Client: A tryptophan sits on a helix of my target, a GLTP domain-containing protein from Spirurina. What does a binder need to fit the surface around it?

The target sequence is: MSSAFSAEDVIKHFEKALVDGADVNLREYIAAYREINKLFVLLGKIFSFVEADVQEKELILDRYCDDDSEHYATIGSMIEWETMDDIPSIKQGSRTLLRLHRALKFLCEFLGRLRNSSDDAQLSSICRASYECTLARYHPWLIRKGVALASYTLGSREAFVKTITSGSEQDNVTAEKVNSVIDRMIAVISNVYDRVEVLYSRKELLDLP

The starting 64-residue minibinder is: DEERDRKIYLAFKDMFLDYMAFMRTSTDEKKKRELKAKFDDFLSRFREVASEENFQKILKIMRQ

This is the structural model for those sequences.
Amino acid sequence: MSSAFSAEDVIKHFEKALVDGADVNLREYIAAYREINKLFVLLGKIFSFVEADVQEKELILDRYCDDDSEHYATIGSMIEWETMDDIPSIKQGSRTLLRLHRALKFLCEFLGRLRNSSDDAQLSSICRASYECTLARYHPWLIRKGVALASYTLGSREAFVKTITSGSEQDNVTAEKVNSVIDRMIAVISNVYDRVEVLYSRKELLDLP
Amino acid sequence: DEERDRKIYLAFKDMFLDYMAFMRTSTDEKKKRELKAKFDDFLSRFREVASEENFQKILKIMRQ
């Protein structure tokens, strides 16, 4: 039986991932992302097919970590290994993680808009706005319209907020506690995102197909 | 619920009309095949989450 979503687990793993001031531990990144999968499931089955299965991508990266633990210890070491001039590489680890990186930006934007929205705001509107400013640029027009349609199948804002705060101490879940959890997740996600962005940018990998 | 169902219906109709316009006017057969495959995949996944009423309305749109 899978456990309920834990924002504390996301924060813990991403904090552990922040190594060497500028790098990101790959196994801890994957562990945090595995917990994030529980949120992406809530954003709908339809939406998930436009970004491919996040769980499959995590399994691919785990296998690289298992098979070559030294080169795949960090995102930085993976990128360096896969971009060596005298070694032909399809850069499968780098391509795979780039998709997670783009989806993480969407999540960060989504959480920020959720944080600043009123209690009666529509989750579909928040999703569409976040998608348009982050992921939409990578998709053809049919997929973009499909995401807009799929957003109307999302549940309520209230149900999603309850999921984010599950696993916290119960009973007295106030707006202040919800906001604190969201702010802490945004902070750690932003730190990880910014490091990966720099690592990829330095090797000109941000547009890998 | 009735308002959500209406928005789903209108969003699908809008998407389908744009799809048909592209299929009717484009001369790029490779892109047409790729777009059709993506549209069919989307329909299959949408069927899993749509109400029966909405799905039947969508089928009527597609048959016109």

Consultant: Two binder helices face that surface, and we can compare each binder substitution with the current lead, the best design so far. All structures and binding outcomes here are computed, and none is measured.

Client: In the first trial, binder Met15 rests against target Leu142 and Lys145, and binder Val49 against target Ile46. Does Met15Glu with Val49Phe disrupt association?

Consultant: Yes, predicted association is severely disrupted, and no reliable pose emerges. A charge beside Leu142 or crowding by the new ring could be responsible.

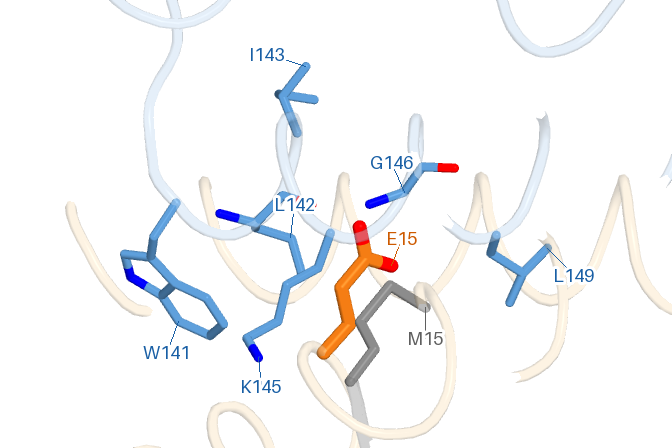
Met15Glu is overlaid on the earlier pose near target Leu142 and Lys145, with the old side chain gray, the new one orange and target residues blue. Throughout, dashed lines are the polar contacts of just the one model drawn; some don't hold up in repeat predictions, and the text doesn't count them.

Client: Binder Asp18 touches target Trp141 and forms a salt bridge with Lys145, while binder Arg45 lies against target Phe49. Briefly, Asp18Trp plus Arg45Leu and binding?

Consultant: The pair impairs predicted binding and leaves the pose uncertain. Two charged residues become hydrophobic at once, so their effects are entangled.

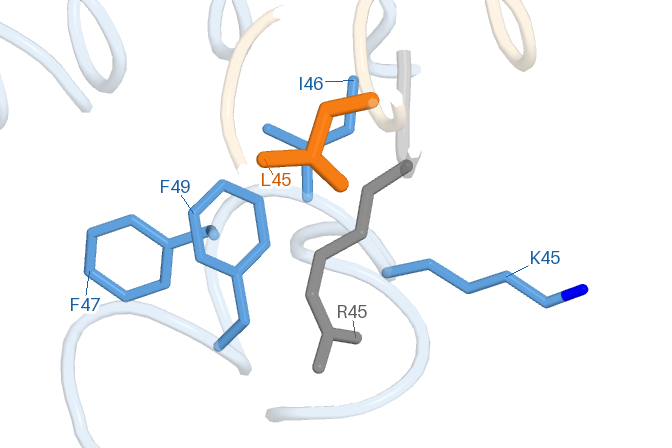
Arg45Leu is overlaid on the earlier pose near target Lys45, Ile46 and Phe49.

Client: Does Asp18Trp alone, replacing that partner of Trp141 and Lys145, weaken or strengthen binding?

Consultant: It weakens modelled binding, again without a dependable pose. The bulky indole may fit poorly between those target side chains.

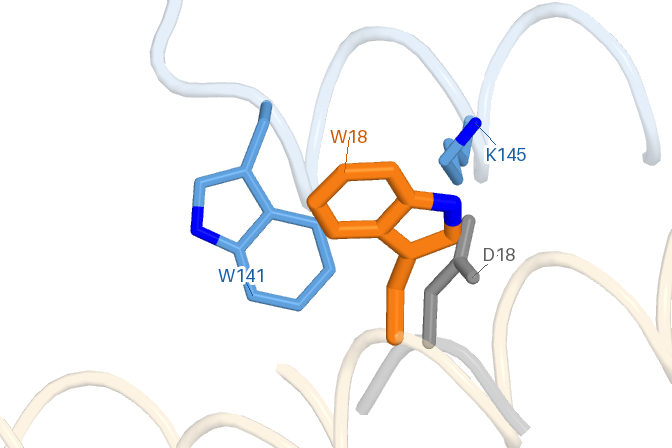
Asp18Trp is shown with target Trp141 and Lys145.

Client: Back at binder Met15, against target Leu142 and Lys145, is the Met15Gln variant expected to bind less well than the current lead?

Consultant: Yes, it is predicted to bind much more weakly, with no trustworthy placement. Glutamine is close to methionine in size but ends in a polar amide, which is costly to shield from water. This spot probably needs a hydrophobic side chain.

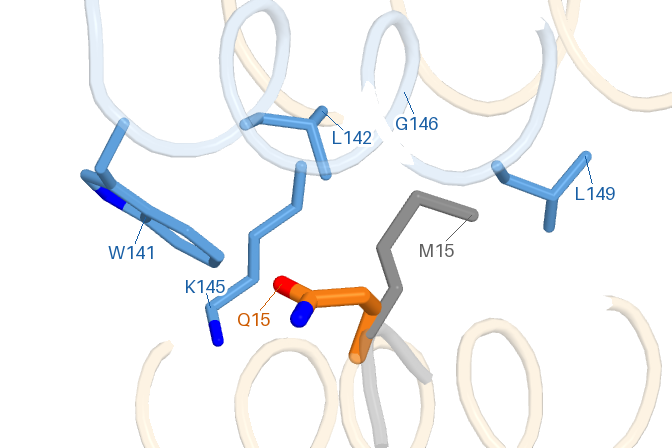
Met15Gln is overlaid on the earlier pose near target Leu142, Lys145 and Leu149.

Client: Binder Asp18 pairs with target Lys145, and binder Phe39 touches target Leu142. True or false: Asp18Arg with Phe39Leu would cost some binding.

Consultant: True, a large loss is predicted, and the pose is unresolved. Arginine may repel Lys145, and leucine may cover Leu142 less well, but neither is isolated here.

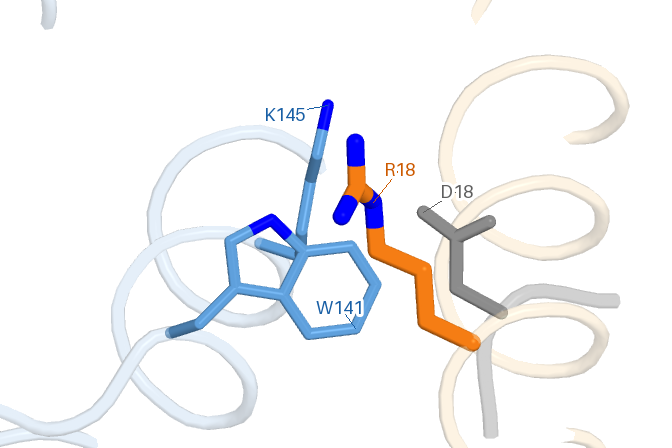
Asp18Arg is shown with target Trp141 and Lys145.

Client: Binder Asp18 and Leu35 both touch target Trp141, and Leu35 also meets Leu142. How would you describe the impact of Asp18Tyr with Leu35Phe?

Consultant: Strongly negative, the prediction suggests. There is no secure pose to read, though two added rings could crowd the target's tryptophan.

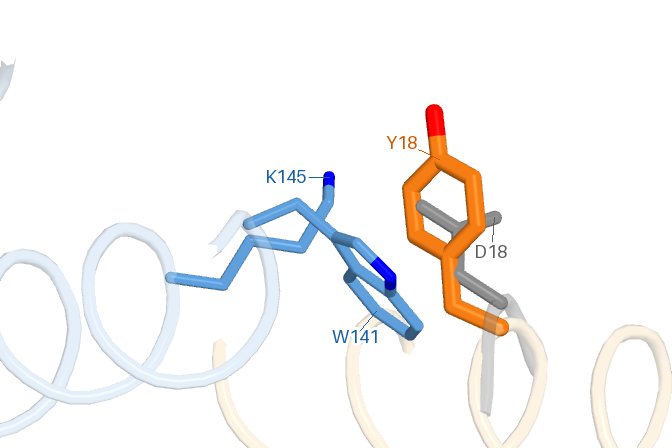
Asp18Tyr is overlaid on the earlier pose near target Trp141 and Lys145.

Client: Does Leu35Asn, changing only that neighbor of target Trp141 and Leu142, disrupt association?

Consultant: No, predicted association is promoted, and this becomes the current lead. Asn35 keeps the Leu142 contact and gives up Trp141. A compact polar residue may suit this edge of the interface, although the contacts alone don't explain the gain.

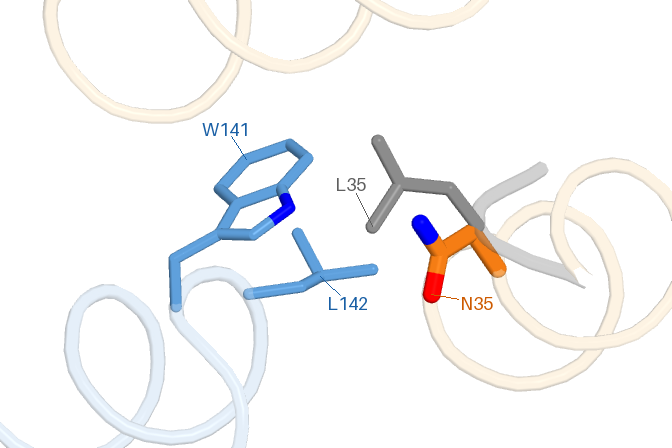
Leu35Asn is shown with target Trp141 and Leu142.

Client: Next is binder Met15, on target Leu142 and Lys145. Briefly, Met15Leu and binding?

Consultant: It improves computed binding and joins Asn35 in the current lead. Leu15 keeps both partners, while target Leu142 trades binder Tyr19 and Phe39 for Lys38 and Phe42, and binder Ile8 leaves target Leu149. Leucine preserves the hydrophobic character, and the gain may come from this surrounding repacking.

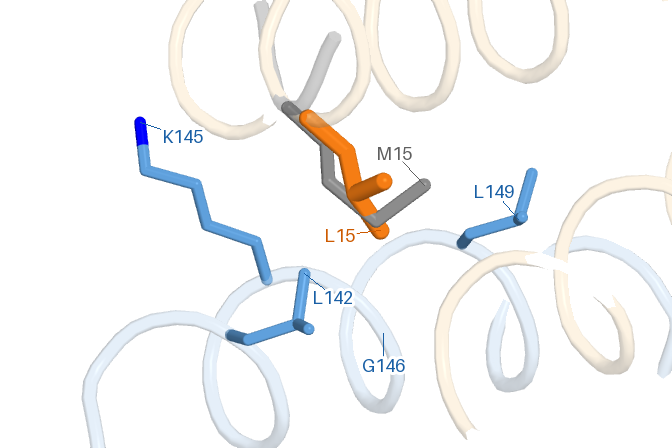
Met15Leu is shown with target Leu142, Lys145 and Leu149.

Client: Binder Lys7 lies against target Tyr152, while Ser51, in a binder loop, has no lasting target contact. Does Lys7Asn with Ser51Thr weaken or strengthen binding?

Consultant: It strengthens predicted binding, so both substitutions enter the current lead. Asn7 still meets Tyr152, and Thr51 finds no steady partner. The contacts offer no clear reason, and neither substitution can take sole credit.

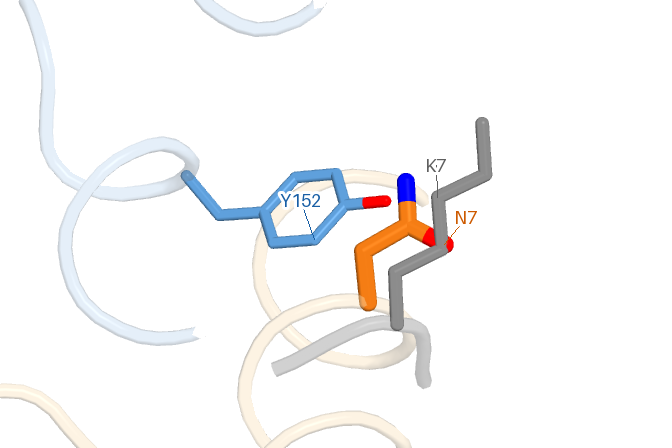
Lys7Asn is shown with target Tyr152.

Client: Binder Asp18 touches target Trp141 and bridges to Lys145, and binder Asn35 touches target Leu142. Is a variant with Asp18Ile and Asn35Arg expected to bind less well than the current lead?

Consultant: Yes, its predicted binding is far weaker. Ile18 touches both partners without the salt bridge, Arg35 reaches Trp141 as well as Leu142, and binder Tyr19 also meets Trp141. A branched hydrophobe and a long cation may be awkward neighbors there, despite the added contact.

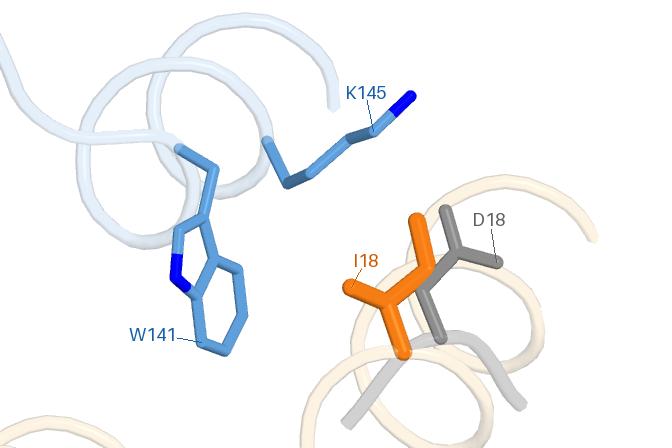
Asp18Ile is shown with target Trp141 and Lys145.

Client: Binder Arg4 hydrogen-bonds to the backbone of target Tyr152. True or false: Arg4Glu would cost some binding.

Consultant: True, much of the modelled binding is lost. Glu4 only grazes target Gln122, although binder Phe46 gains contact with target Leu149. Glutamate cannot donate a hydrogen bond to a backbone carbonyl as arginine can, which probably matters, as may the reversed charge.

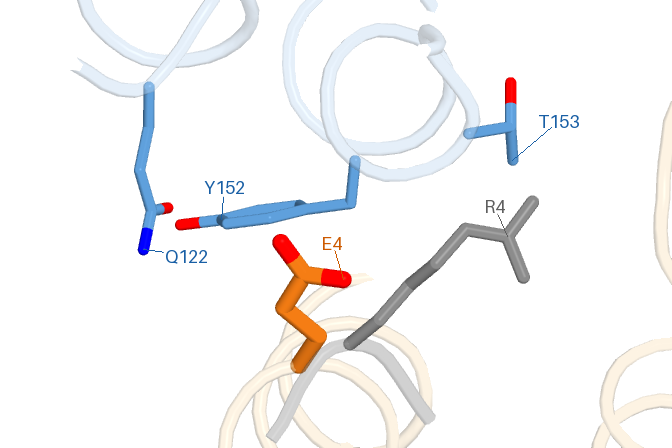
Arg4Glu is shown with target Gln122, Tyr152 and Thr153.

Client: Binder Leu15 sits against target Leu142 and Lys145. How would you describe the impact of reverting it with Leu15Met?

Consultant: Negligible, by prediction, so Leu15 stays. Methionine holds the same partners, and binder Ile8 regains target Leu149. Either hydrophobe seems adequate now, so leucine's earlier advantage may depend on the surrounding sequence.

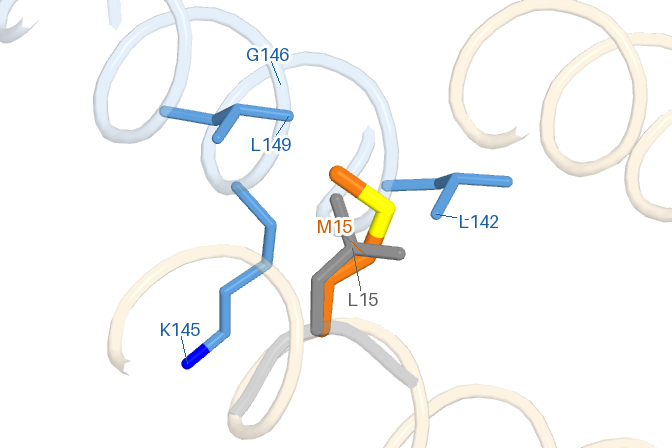
Leu15Met is shown with target Leu142, Lys145 and Leu149.

Client: Binder Asp18 still has its contact with target Trp141 and its salt bridge to Lys145. Does Asp18Ser disrupt association?

Consultant: No, computed association is essentially unaffected, and the current lead stands. Ser18 touches both residues without a salt bridge. That suggests the bridge is dispensable, and that tryptophan's trouble here lies in its bulk or hydrophobicity.

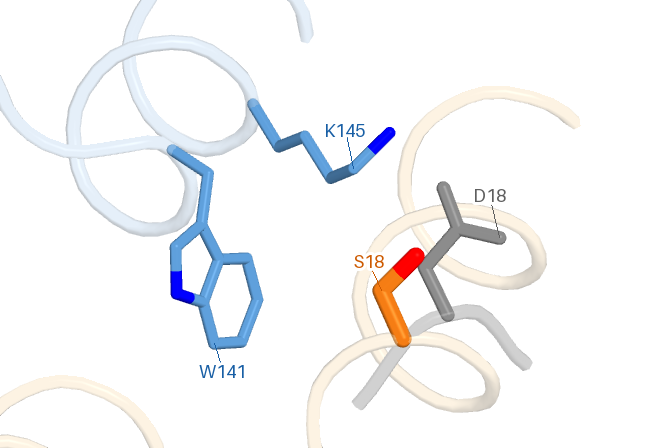
Asp18Ser is shown with target Trp141 and Lys145.

Client: Binder Arg4 bonds to the backbone of target Tyr152, and binder Lys38 lies along target Leu142 and Ile143. Briefly, Arg4Val plus Lys38Arg and binding?

Consultant: The pair greatly impairs predicted binding. Val4 merely brushes Tyr152, and Arg38 shifts to target Pro140 and Ile143. Among other rearrangements, binder Phe42 leaves target Leu142 and Ile143 for Leu149. The missing backbone bond is a plausible cause, as with Arg4Glu, but Lys38Arg may contribute.

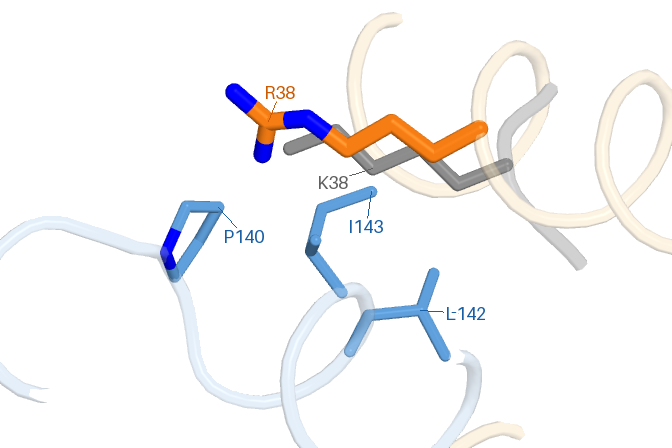
Lys38Arg is shown with target Pro140, Leu142 and Ile143.

Client: Binder Asp18 and Phe22 both lean on target Trp141, and Asp18 also bridges to target Lys145. Does Asp18Glu with Phe22Asp weaken or strengthen binding?

Consultant: Neither; predicted binding is steady, and the pair is not carried forward. Glu18 touches Trp141 and Lys145 with no salt bridge, and Asp22 still meets Trp141. In this pairing, at least, the target's tryptophan appears not to need an aromatic partner.

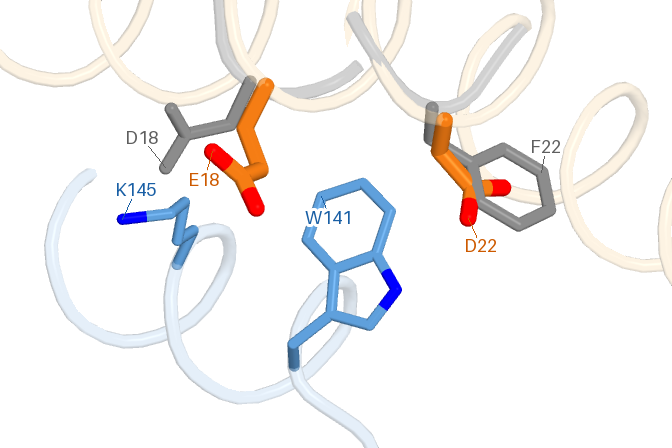
Asp18Glu and Phe22Asp are shown with target Trp141 and Lys145.

Client: Binder Ile8 touches target Tyr152, and binder Phe42 covers target Leu142, Ile143 and Gly146. Is a variant with Ile8Phe and Phe42Tyr expected to bind less well than the current lead?

Consultant: No, comparable binding is expected, and the current lead stays. Phe8 spans target Leu149, Tyr152 and Thr153. Tyr42 meets target Phe49, Leu142 and Gly146, and hydrogen-bonds to the Leu142 backbone. The cost of burying a hydroxyl may offset the new contacts.

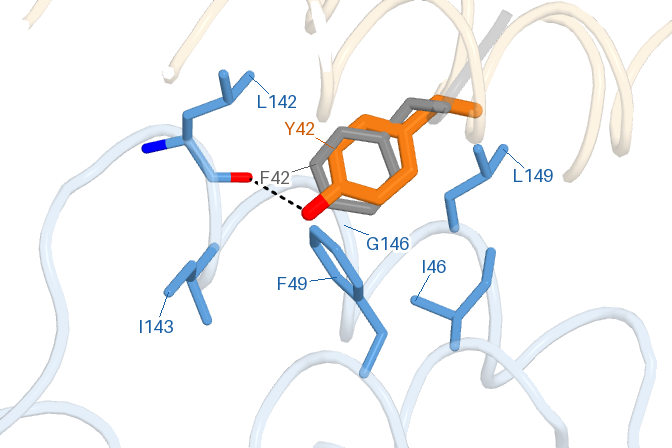
Phe42Tyr is shown with target Phe49, Leu142, Gly146 and Leu149.

Client: Binder Asn7 rests on target Tyr152, and binder Phe22 on target Trp141. True or false: Asn7Met with Phe22Leu would cost some binding.

Consultant: True, the computed loss is large. Both new residues keep the old partners, so the contacts don't explain it, and the blame can't be divided.

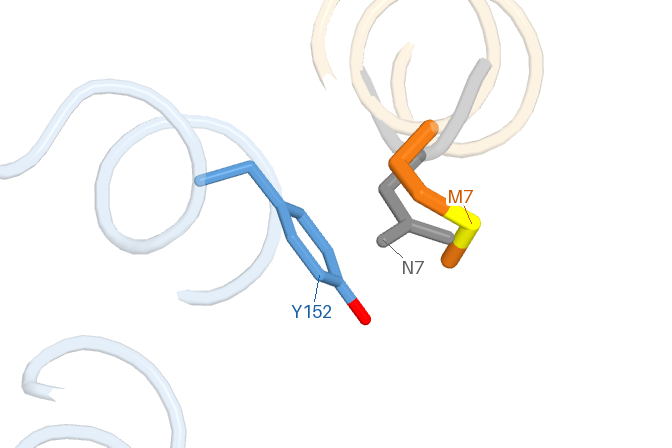
Asn7Met is shown with target Tyr152.

Client: How would you describe the impact of Phe42Tyr alone, at the binder ring covering target Leu142, Ile143 and Gly146?

Consultant: Most likely negligible, according to the prediction, so Phe42 stays. Tyr42 exchanges target Ile143 for Phe49, this time without the backbone bond. Gly146 has no side chain, which probably leaves room for either ring.

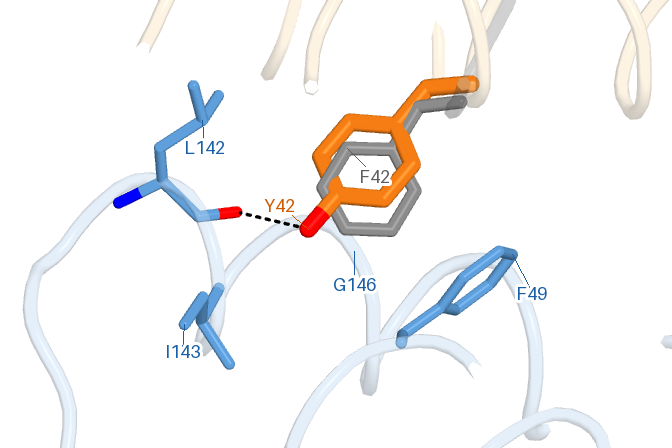
Phe42Tyr is shown with target Phe49, Leu142, Ile143 and Gly146.

Client: Which design comes out best overall?

Consultant: The one carrying Lys7Asn, Met15Leu, Leu35Asn and Ser51Thr. It is predicted to bind far better than the start, with a confidently modelled interface.

Its sequence is: DEERDRNIYLAFKDLFLDYMAFMRTSTDEKKKRENKAKFDDFLSRFREVATEENFQKILKIMRQ

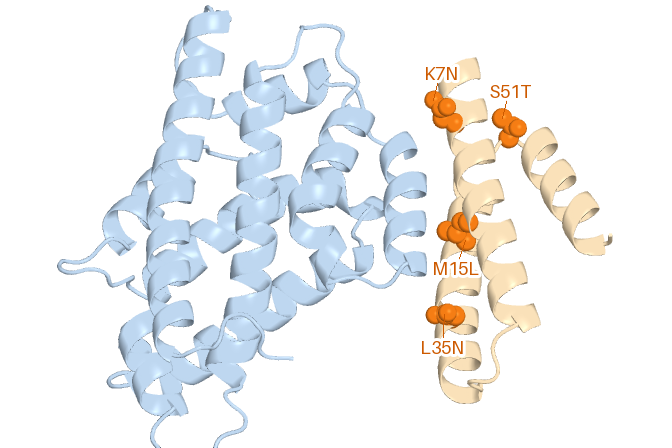
The whole final complex shows the target in pale blue and the binder in pale orange, with side chains that differ from the start as orange spheres.

Client: So what does this target want from a binder?

Consultant: The predictions favor leucine or methionine at binder position 15, against target Leu142 and Lys145, and arginine at position 4, reaching the target's Tyr152 backbone. Phenylalanine or tyrosine serves at binder position 42, over target Gly146. Binder Ala11 and Phe12 cover target Leu149, though no trial varies them.

Around target Trp141 and Leu142, they favor modest polar side chains on the binder: asparagine at 35, and aspartate or serine at 18, where the salt bridge looks optional. Binder Asn7 and Thr51 are supported as a pair.

They argue against polar residues at 15, losing Arg4, and bulky residues at 18, although tryptophan is the only bulky one tried there alone. Extra contacts by themselves do not ensure better predicted binding.